Mutating an antibody against a DUF892 family protein

The target is a DUF892 family protein from an unclassified Azospirillum.

Target sequence, which may be one domain of the protein: MTELEYLNRHHEVTETYIGLARLRLQEGLPGEAGRLLDHCCQKLNELREERMGPELTAKAKAAGLIA

Starting antibody Fv, numbered sequentially along each chain: VH: QVQLVQSGAEVKKPGSSVKVSCKASGGSISKLYISWVRQAPGQGLEWMGWIKKIDDLFNYAQKFQGRVIITADESSNTAYMELNSLKSEDTAVYYCAKIRRYDTSGIYSLLDRALDIWGQGTMVTVSS VL: DIVLTQTPLSLPVSLGDQASISCRSSQSLLYFNGNTYLHWYLQKPGQSPKLLIYKVSNRASGVPDRFSGSGSGTDFTLKISRVEAEDLGVYFCSQSNPALIATFGAGTKLELK

This is the structural model for those sequences.
Amino acid sequence: MTELEYLNRHHEVTETYIGLARLRLQEGLPGEAGRLLDHCCQKLNELREERMGPELTAKAKAAGLIA
Amino acid sequence: QVQLVQSGAEVKKPGSSVKVSCKASGGSISKLYISWVRQAPGQGLEWMGWIKKIDDLFNYAQKFQGRVIITADESSNTAYMELNSLKSEDTAVYYCAKIRRYDTSGIYSLLDRALDIWGQGTMVTVSS
Amino acid sequence: DIVLTQTPLSLPVSLGDQASISCRSSQSLLYFNGNTYLHWYLQKPGQSPKLLIYKVSNRASGVPDRFSGSGSGTDFTLKISRVEAEDLGVYFCSQSNPALIATFGAGTKLELK
């Protein structure tokens, strides 16, 4: 995954999930908004691991920098 | 170039359900934002909902909450829109369309949020 | 609830005329990132809508340069510098928000006098 590909997908995920979470709050559904934000974090972690690759991911986990 | 081809026209009775298909070619449907829009005869366009299958992400218009189910099947490269408890007011042409991205390869791009590629439409007639 | 109001609803023209279609939003469409997600579609008789202009002023692929979009905030305009027979149909403005919800104007029918 290139740097540009990573940044574009990071922006897309963040903008969409935040937009949906704000909508759920306006609808009076804070539980749904919370789930969307948790899912956003999960997707961003998956994206970061894909960008880093297996070697760097393993080093970061061993150092306690990521889970 | 992505293309979207929809299933044929349907005639339904009130209270029944319809499931319209939208098959993609030239790209993976699961990586696209697929939106569903309908148009009643002689009327304007009405957004129904969208899906992005690879991220398990969707949103439905509040008007259709509880009646609409939007899905996608990666193995057949096909998206579906199911509308339940049909009423005569649901008589319309139903369109699938994809959301435009900066990079037309469709994997890693900023969204322009416009609907750039449309299916040909599926007429659904609800009558007694 | 963003409402888009198009004027006029019907626009009779002769071929070669300049045409101008207005779209007014009930609230500003300027997003915090500096973008405005206001789009124009053309639906020719018996066809699906086709994207014409995206984000106010960007022409979609294959759209002739006689089509131009402009505007900001709440007021937007589509202009056709010289109407051709292939331009006849219904024009819709549309906006989209961060949750990818779209709303559409009621449409403007461009038709021959």

All the structures and binding effects described here are computed, and none has been measured.

The first variant combines heavy F58S, I107V and L110S, and it comes out ahead in the prediction. Heavy V107 settles against target L4, where isoleucine had no steady contact. Heavy S110 gives up leucine's packing against target H11, while heavy S58 only grazes target R24. Nearby, heavy Y102 and Y108 gain contacts with target N8 and L7, respectively. Smaller side chains may let the CDR-H3 loop sit better, though no single mutation can take the credit. This becomes the parent sequence.

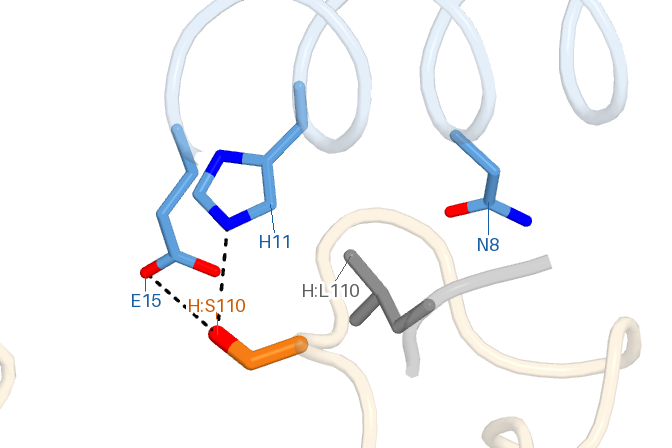
Heavy L110S beside target N8, H11 and E15, with the old side chain gray, the new one orange and target residues blue. The close-ups each come from a single predicted structure, whose polar contacts are dashed; the description keeps to bonds found in a majority of the models.

Heavy G106L and S109N with light N33D fall behind, and the parent sequence stays. Both heavy positions remain in faint contact with the target, but heavy Y108 loses target L7. Light D33 also puts a negative charge near target E15, so repulsion may contribute.

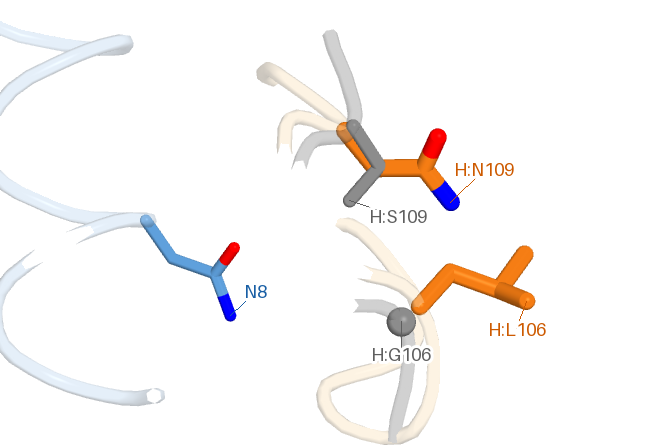
Heavy S109N and G106L near target N8.

Heavy D55R, made alone, comes out far behind and is dropped. The aspartate, in CDR-H2, forms a salt bridge with target R9 and a backbone hydrogen bond to target Y17. It also lies near target E12, which might make a positive replacement look attractive, yet with arginine the antibody cannot be placed reliably on the target. The pairing with target R9 probably matters more than the nearby like charge.

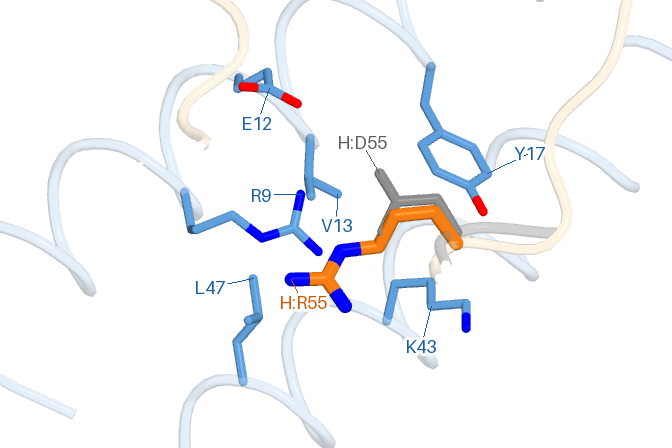
Heavy D55R laid onto the parent's pose, among target R9, E12, Y17 and K43.

With heavy L57P and R113S, the prediction drops far behind the parent sequence, and neither is kept. Heavy L57 had rested against target Y17 and L20, while heavy R113 only brushed target E15. The variant has no dependable bound structure. Proline could both remove hydrophobic contact and distort CDR-H2, but its effect cannot be separated from the loss of the arginine.

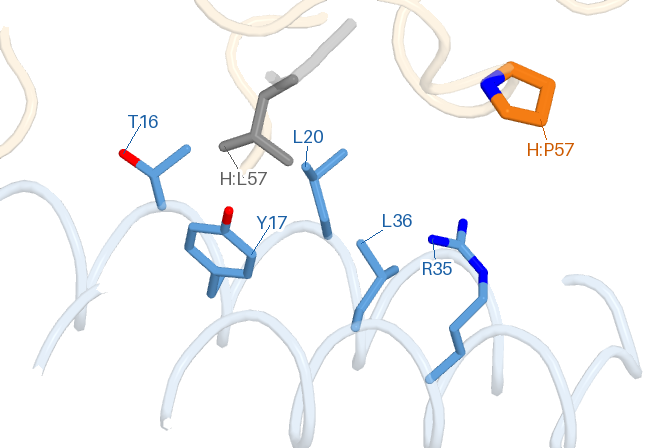
Heavy L57P overlaid on the parent's pose, with target T16, Y17, L20 and L36.

A variant carrying heavy D55Q and N59D lands far behind and is set aside. Glutamine lacks the charge that paired heavy D55 with target R9. Heavy N59 had lain against target L20 and hydrogen bonded to target R24; an aspartate might suit that arginine but be costly to bury beside the leucine. These remain guesses, since no clear binding arrangement emerges.

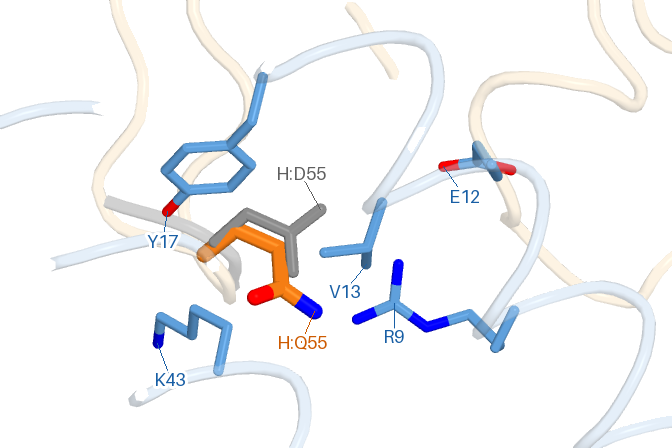
Heavy D55Q superimposed on the parent's pose, near target R9, E12, Y17 and K43.

Heavy S58D and G106Q together come out ahead, and both enter the parent sequence. Heavy Q106 makes a backbone hydrogen bond to target N8, which glycine had only skimmed, and heavy Y102 gains a hydrogen bond to target E12. Heavy D58 stays at the fringe of target L20 and R24. The new bonds suggest a better seated CDR-H3, although either mutation could be responsible.

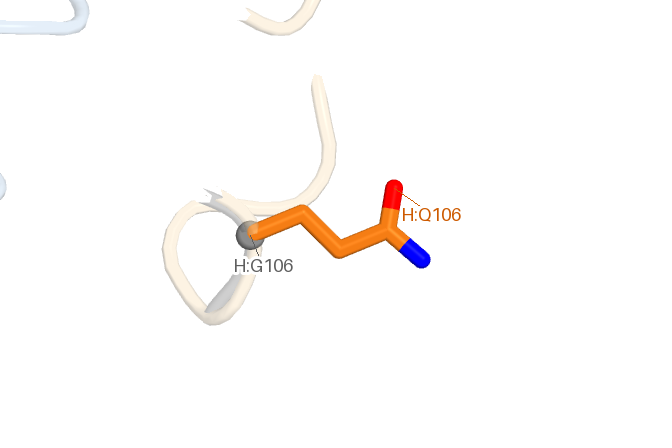
Heavy G106Q, with no target residue close enough to draw.

The combination of heavy L57T, T104N and S109W ends up far behind and is discarded. Its position on the target is uncertain, leaving only the old contacts as a guide. Threonine is shorter and more polar than the leucine that covered target Y17 and L20. Heavy T104 and S109 had only glancing contacts around target N8, though a bulky tryptophan could also be disruptive there.

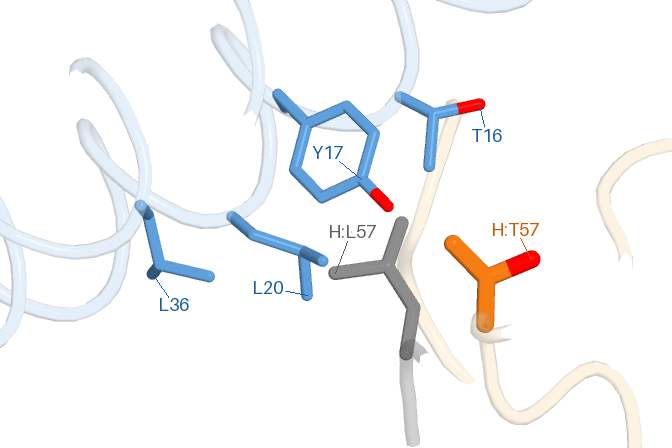
Heavy L57T with target T16, Y17, L20 and L36.

On the current parent sequence, heavy D55R comes out far behind again and is not kept. The aspartate now bridges to both target R9 and K43, and replacing it leaves no trustworthy model of the complex. An arginine between those positive side chains would be expected to turn attraction into repulsion.

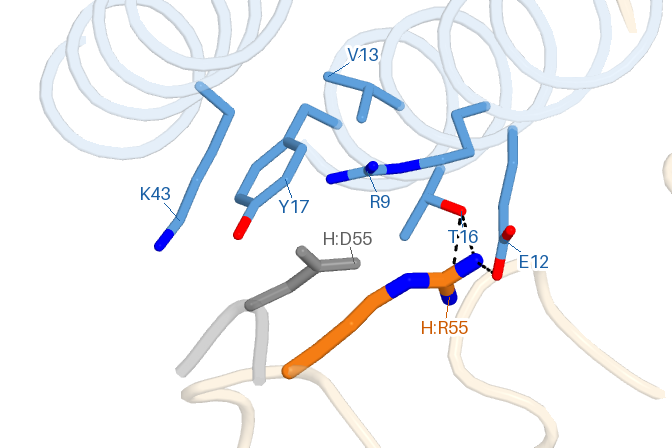
Heavy D55R amid target R9, E12, Y17 and K43.

Pairing heavy D55R with light N33D also puts the design far behind, so the parent sequence holds. Light N33 had little contact with target E15, and an acid there offers no obvious replacement for the salt bridges of heavy D55. Once more, the prediction finds no convincing way to seat the antibody.

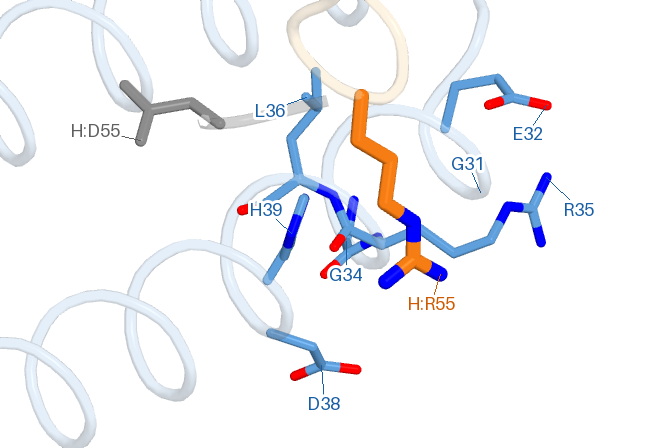
Heavy D55R laid onto the parent's pose, with target E32, R35, L36, D38 and H39.

Heavy I54D with light I101T moves ahead in the prediction, and both are carried forward. Heavy position 54 keeps its backbone hydrogen bond to target K43, and light position 101 still just reaches target L23. Elsewhere, heavy K52 loses its salt bridge with target E12, and heavy R101 approaches the like charge of target R9. These contacts do not explain the gain, though an acid may suit the positive surroundings of target R9 and K43.

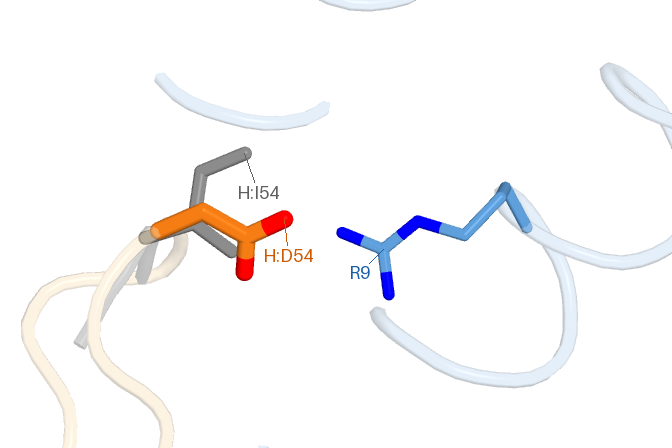
Heavy I54D next to target R9.

Reversing that charge with heavy D54R comes out behind, and the aspartate stays. The arginine finds a salt bridge with target E50, but it sits near target R9 and loses the backbone bond to target K43. Heavy K52 and R113 gain salt bridges, while heavy Q106 and S110 lose hydrogen bonds. The added ion pairs apparently do not make up for those losses and another positive charge beside target R9.

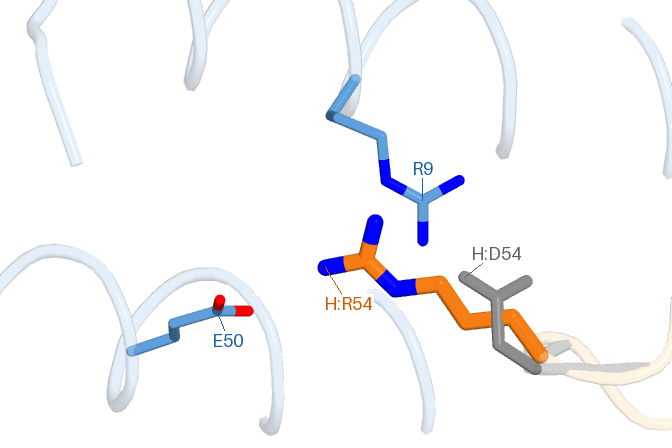
Heavy D54R with target R9 and E50.

Heavy Y33H, K52R and L57I leave the design far behind, and none is retained. In CDR-H1, heavy Y33 had hydrogen bonded to target E12 and T16, whereas the shorter histidine makes no lasting contact. Heavy I57 keeps target Y17 but loses L20, and heavy Y102 and S110 lose hydrogen bonds. Heavy R52 gains a salt bridge with target E12 while remaining near target R9, which seems too little compensation.

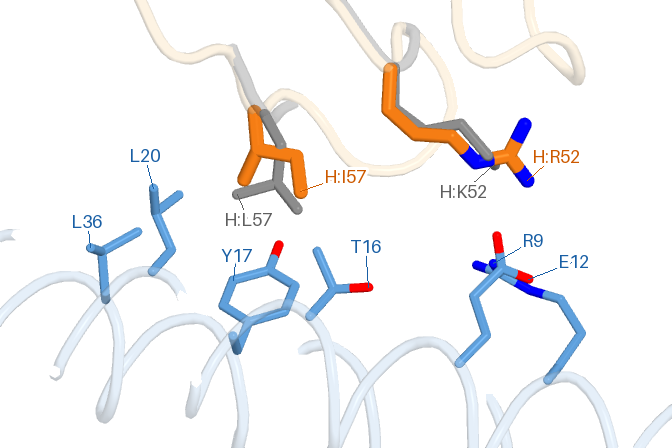
Heavy L57I and K52R facing target R9, E12, T16, Y17 and L20.

The single mutation heavy D112V comes out ahead and joins the parent sequence. Neither side chain contacts the target steadily, so the effect is probably indirect, through the shape or charge of CDR-H3. Heavy R101 moves away from target R9, switches its salt bridge from target E12 to E15, and hydrogen bonds to target T16. Heavy W50 also closes against target T16, while heavy Q106 gives up its backbone bond to target N8.

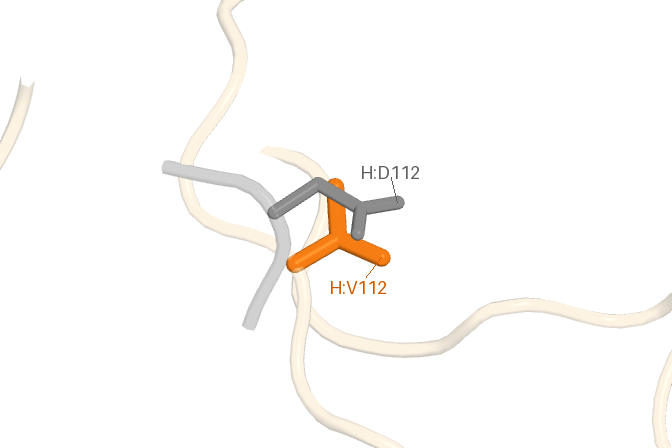
Heavy D112V, with no target residue within drawing range.

Heavy V107F comes out about level, so valine stays. The ring lies against target L4, which valine by now only grazes, but the extra hydrophobic contact brings no clear predicted benefit.

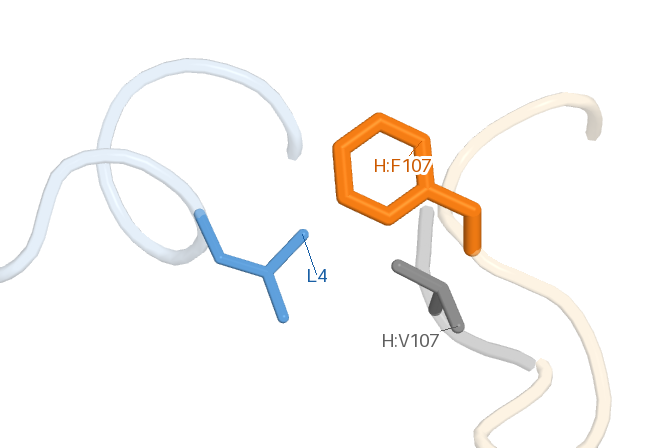
Heavy V107F beside target L4.

Heavy L111I trails the parent sequence and is dropped. Leucine spans target H11, E12 and E15, while isoleucine misses E15. Heavy Y33 also loses its hold on target E12 and T16, although heavy D58, R101 and S110 gain polar contacts. Branching closer to the backbone may shift the fit enough to disturb a neighboring loop.

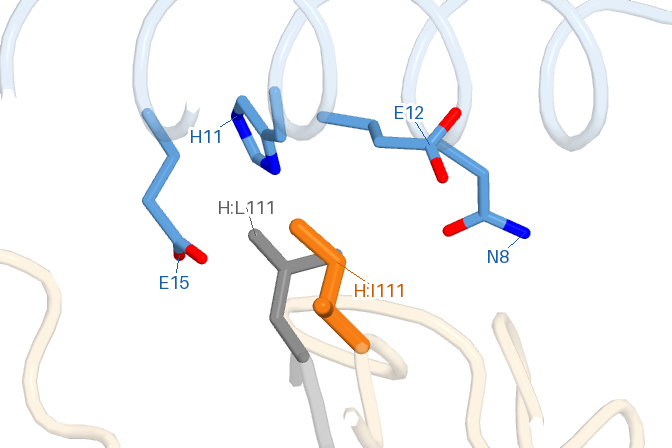
Heavy L111I with target N8, H11, E12 and E15.

For heavy D58I, the prediction is roughly a tie, and the parent sequence is unchanged. Aspartate skims target L20 and R24, and isoleucine skims only R24. That such different side chains fare alike suggests this position contributes little directly.

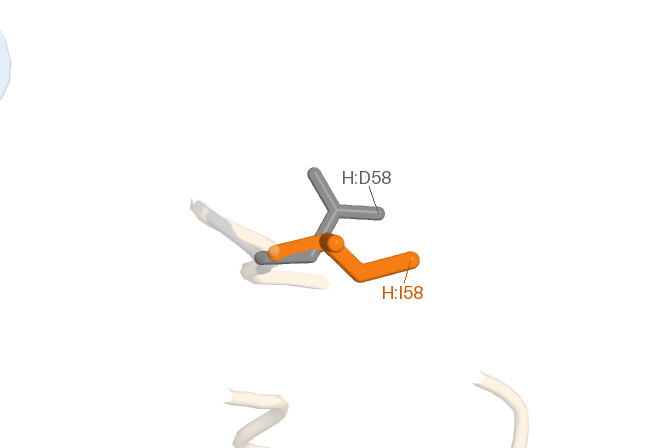
Heavy D58I, with no target residue near enough to show.

Heavy L57F comes out far behind, so leucine remains. Phenylalanine keeps target Y17 and L20 and reaches further, to target L36 and H39. Its neighbors rearrange, however: heavy Y33 trades its hydrogen bond to target T16 for one to Y17, heavy D55 replaces its backbone bond to target Y17 with other contacts there, and heavy Y102 no longer lies against target E12. The ring may be too large to fit without displacing the surrounding interface.

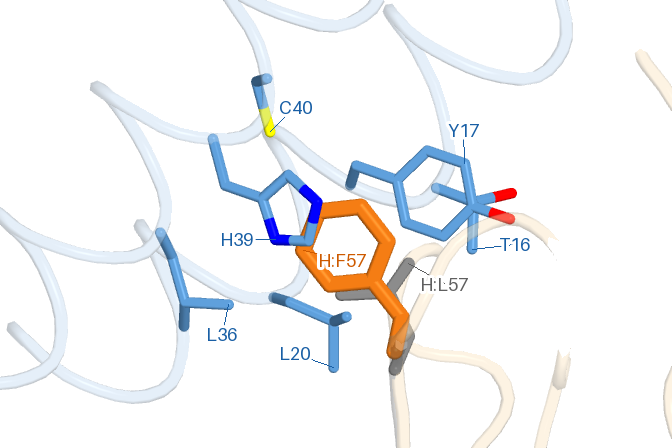
Heavy L57F among target T16, Y17, L20, L36 and H39.

Heavy D103S and T104D run about even with the parent sequence and are not adopted. They move a negative charge along CDR-H3, between positions with no steady target contact before or after. Heavy R101 and R113 gain contacts around target E12, E15 and T16, while heavy Y33 and W50 lose target T16 and heavy D55 loses its backbone bond to target Y17. These shifts may simply cancel.

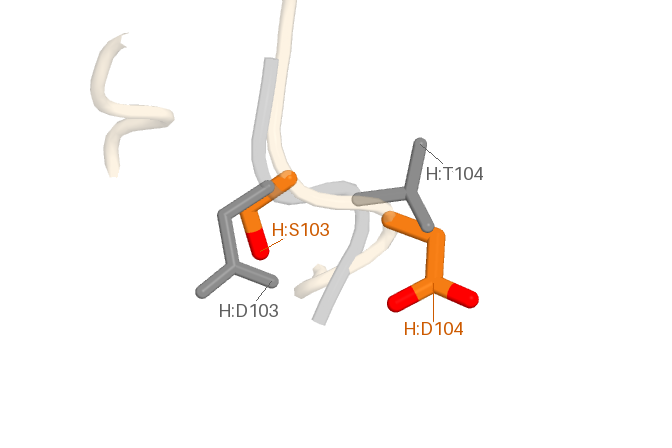
Heavy D103S and T104D, with no target residue close enough to appear.

The best design carries heavy I54D, F58D, G106Q, I107V, L110S and D112V, plus light I101T. It comes out far ahead of the starting antibody in the prediction, and its interface is modelled with confidence.

Final sequence: VH: QVQLVQSGAEVKKPGSSVKVSCKASGGSISKLYISWVRQAPGQGLEWMGWIKKDDDLDNYAQKFQGRVIITADESSNTAYMELNSLKSEDTAVYYCAKIRRYDTSQVYSSLVRALDIWGQGTMVTVSS VL: DIVLTQTPLSLPVSLGDQASISCRSSQSLLYFNGNTYLHWYLQKPGQSPKLLIYKVSNRASGVPDRFSGSGSGTDFTLKISRVEAEDLGVYFCSQSNPALTATFGAGTKLELK

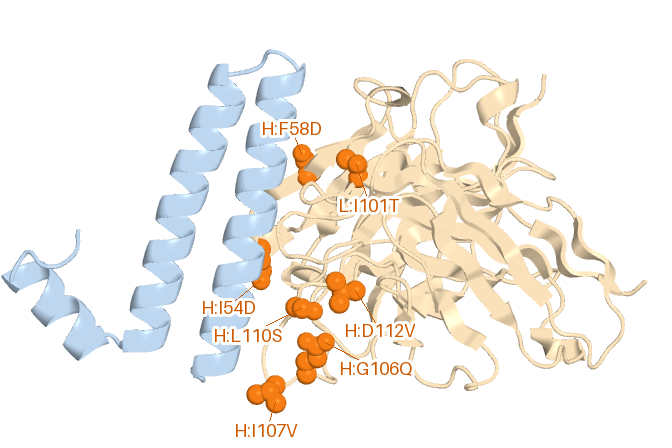
The final complex, with the target pale blue, the antibody pale orange and side chains that differ from the start as orange spheres.

Against this target, the predictions favor matching each charged patch locally. Target R9 and K43 call for aspartate at heavy 55, with another acid apparently welcome at heavy 54. Target E15 pairs with arginines at heavy 101 and 113, while tyrosines at heavy 33 and 102 hydrogen bond to target E12. The hydrophobic surface of target Y17, L20 and L23 is covered by heavy L57, heavy W50 and light A99, with heavy N59 linking target L20 and R24. Leucine is the preferred fit of those tried at heavy 57 and 111. Apart from those leucines and the aspartates, these assignments rest mainly on modelled contacts rather than isolated mutations.

The predictions argue against arginine at heavy 54 or 55, an aromatic ring at heavy 57 and isoleucine at heavy 111. Peripheral positions such as heavy 58 and 107 are more forgiving, and valine is favored over aspartate at heavy 112, outside the contact surface. The most promising approach is to preserve the central charges and shapes while adjusting the loop residues around them.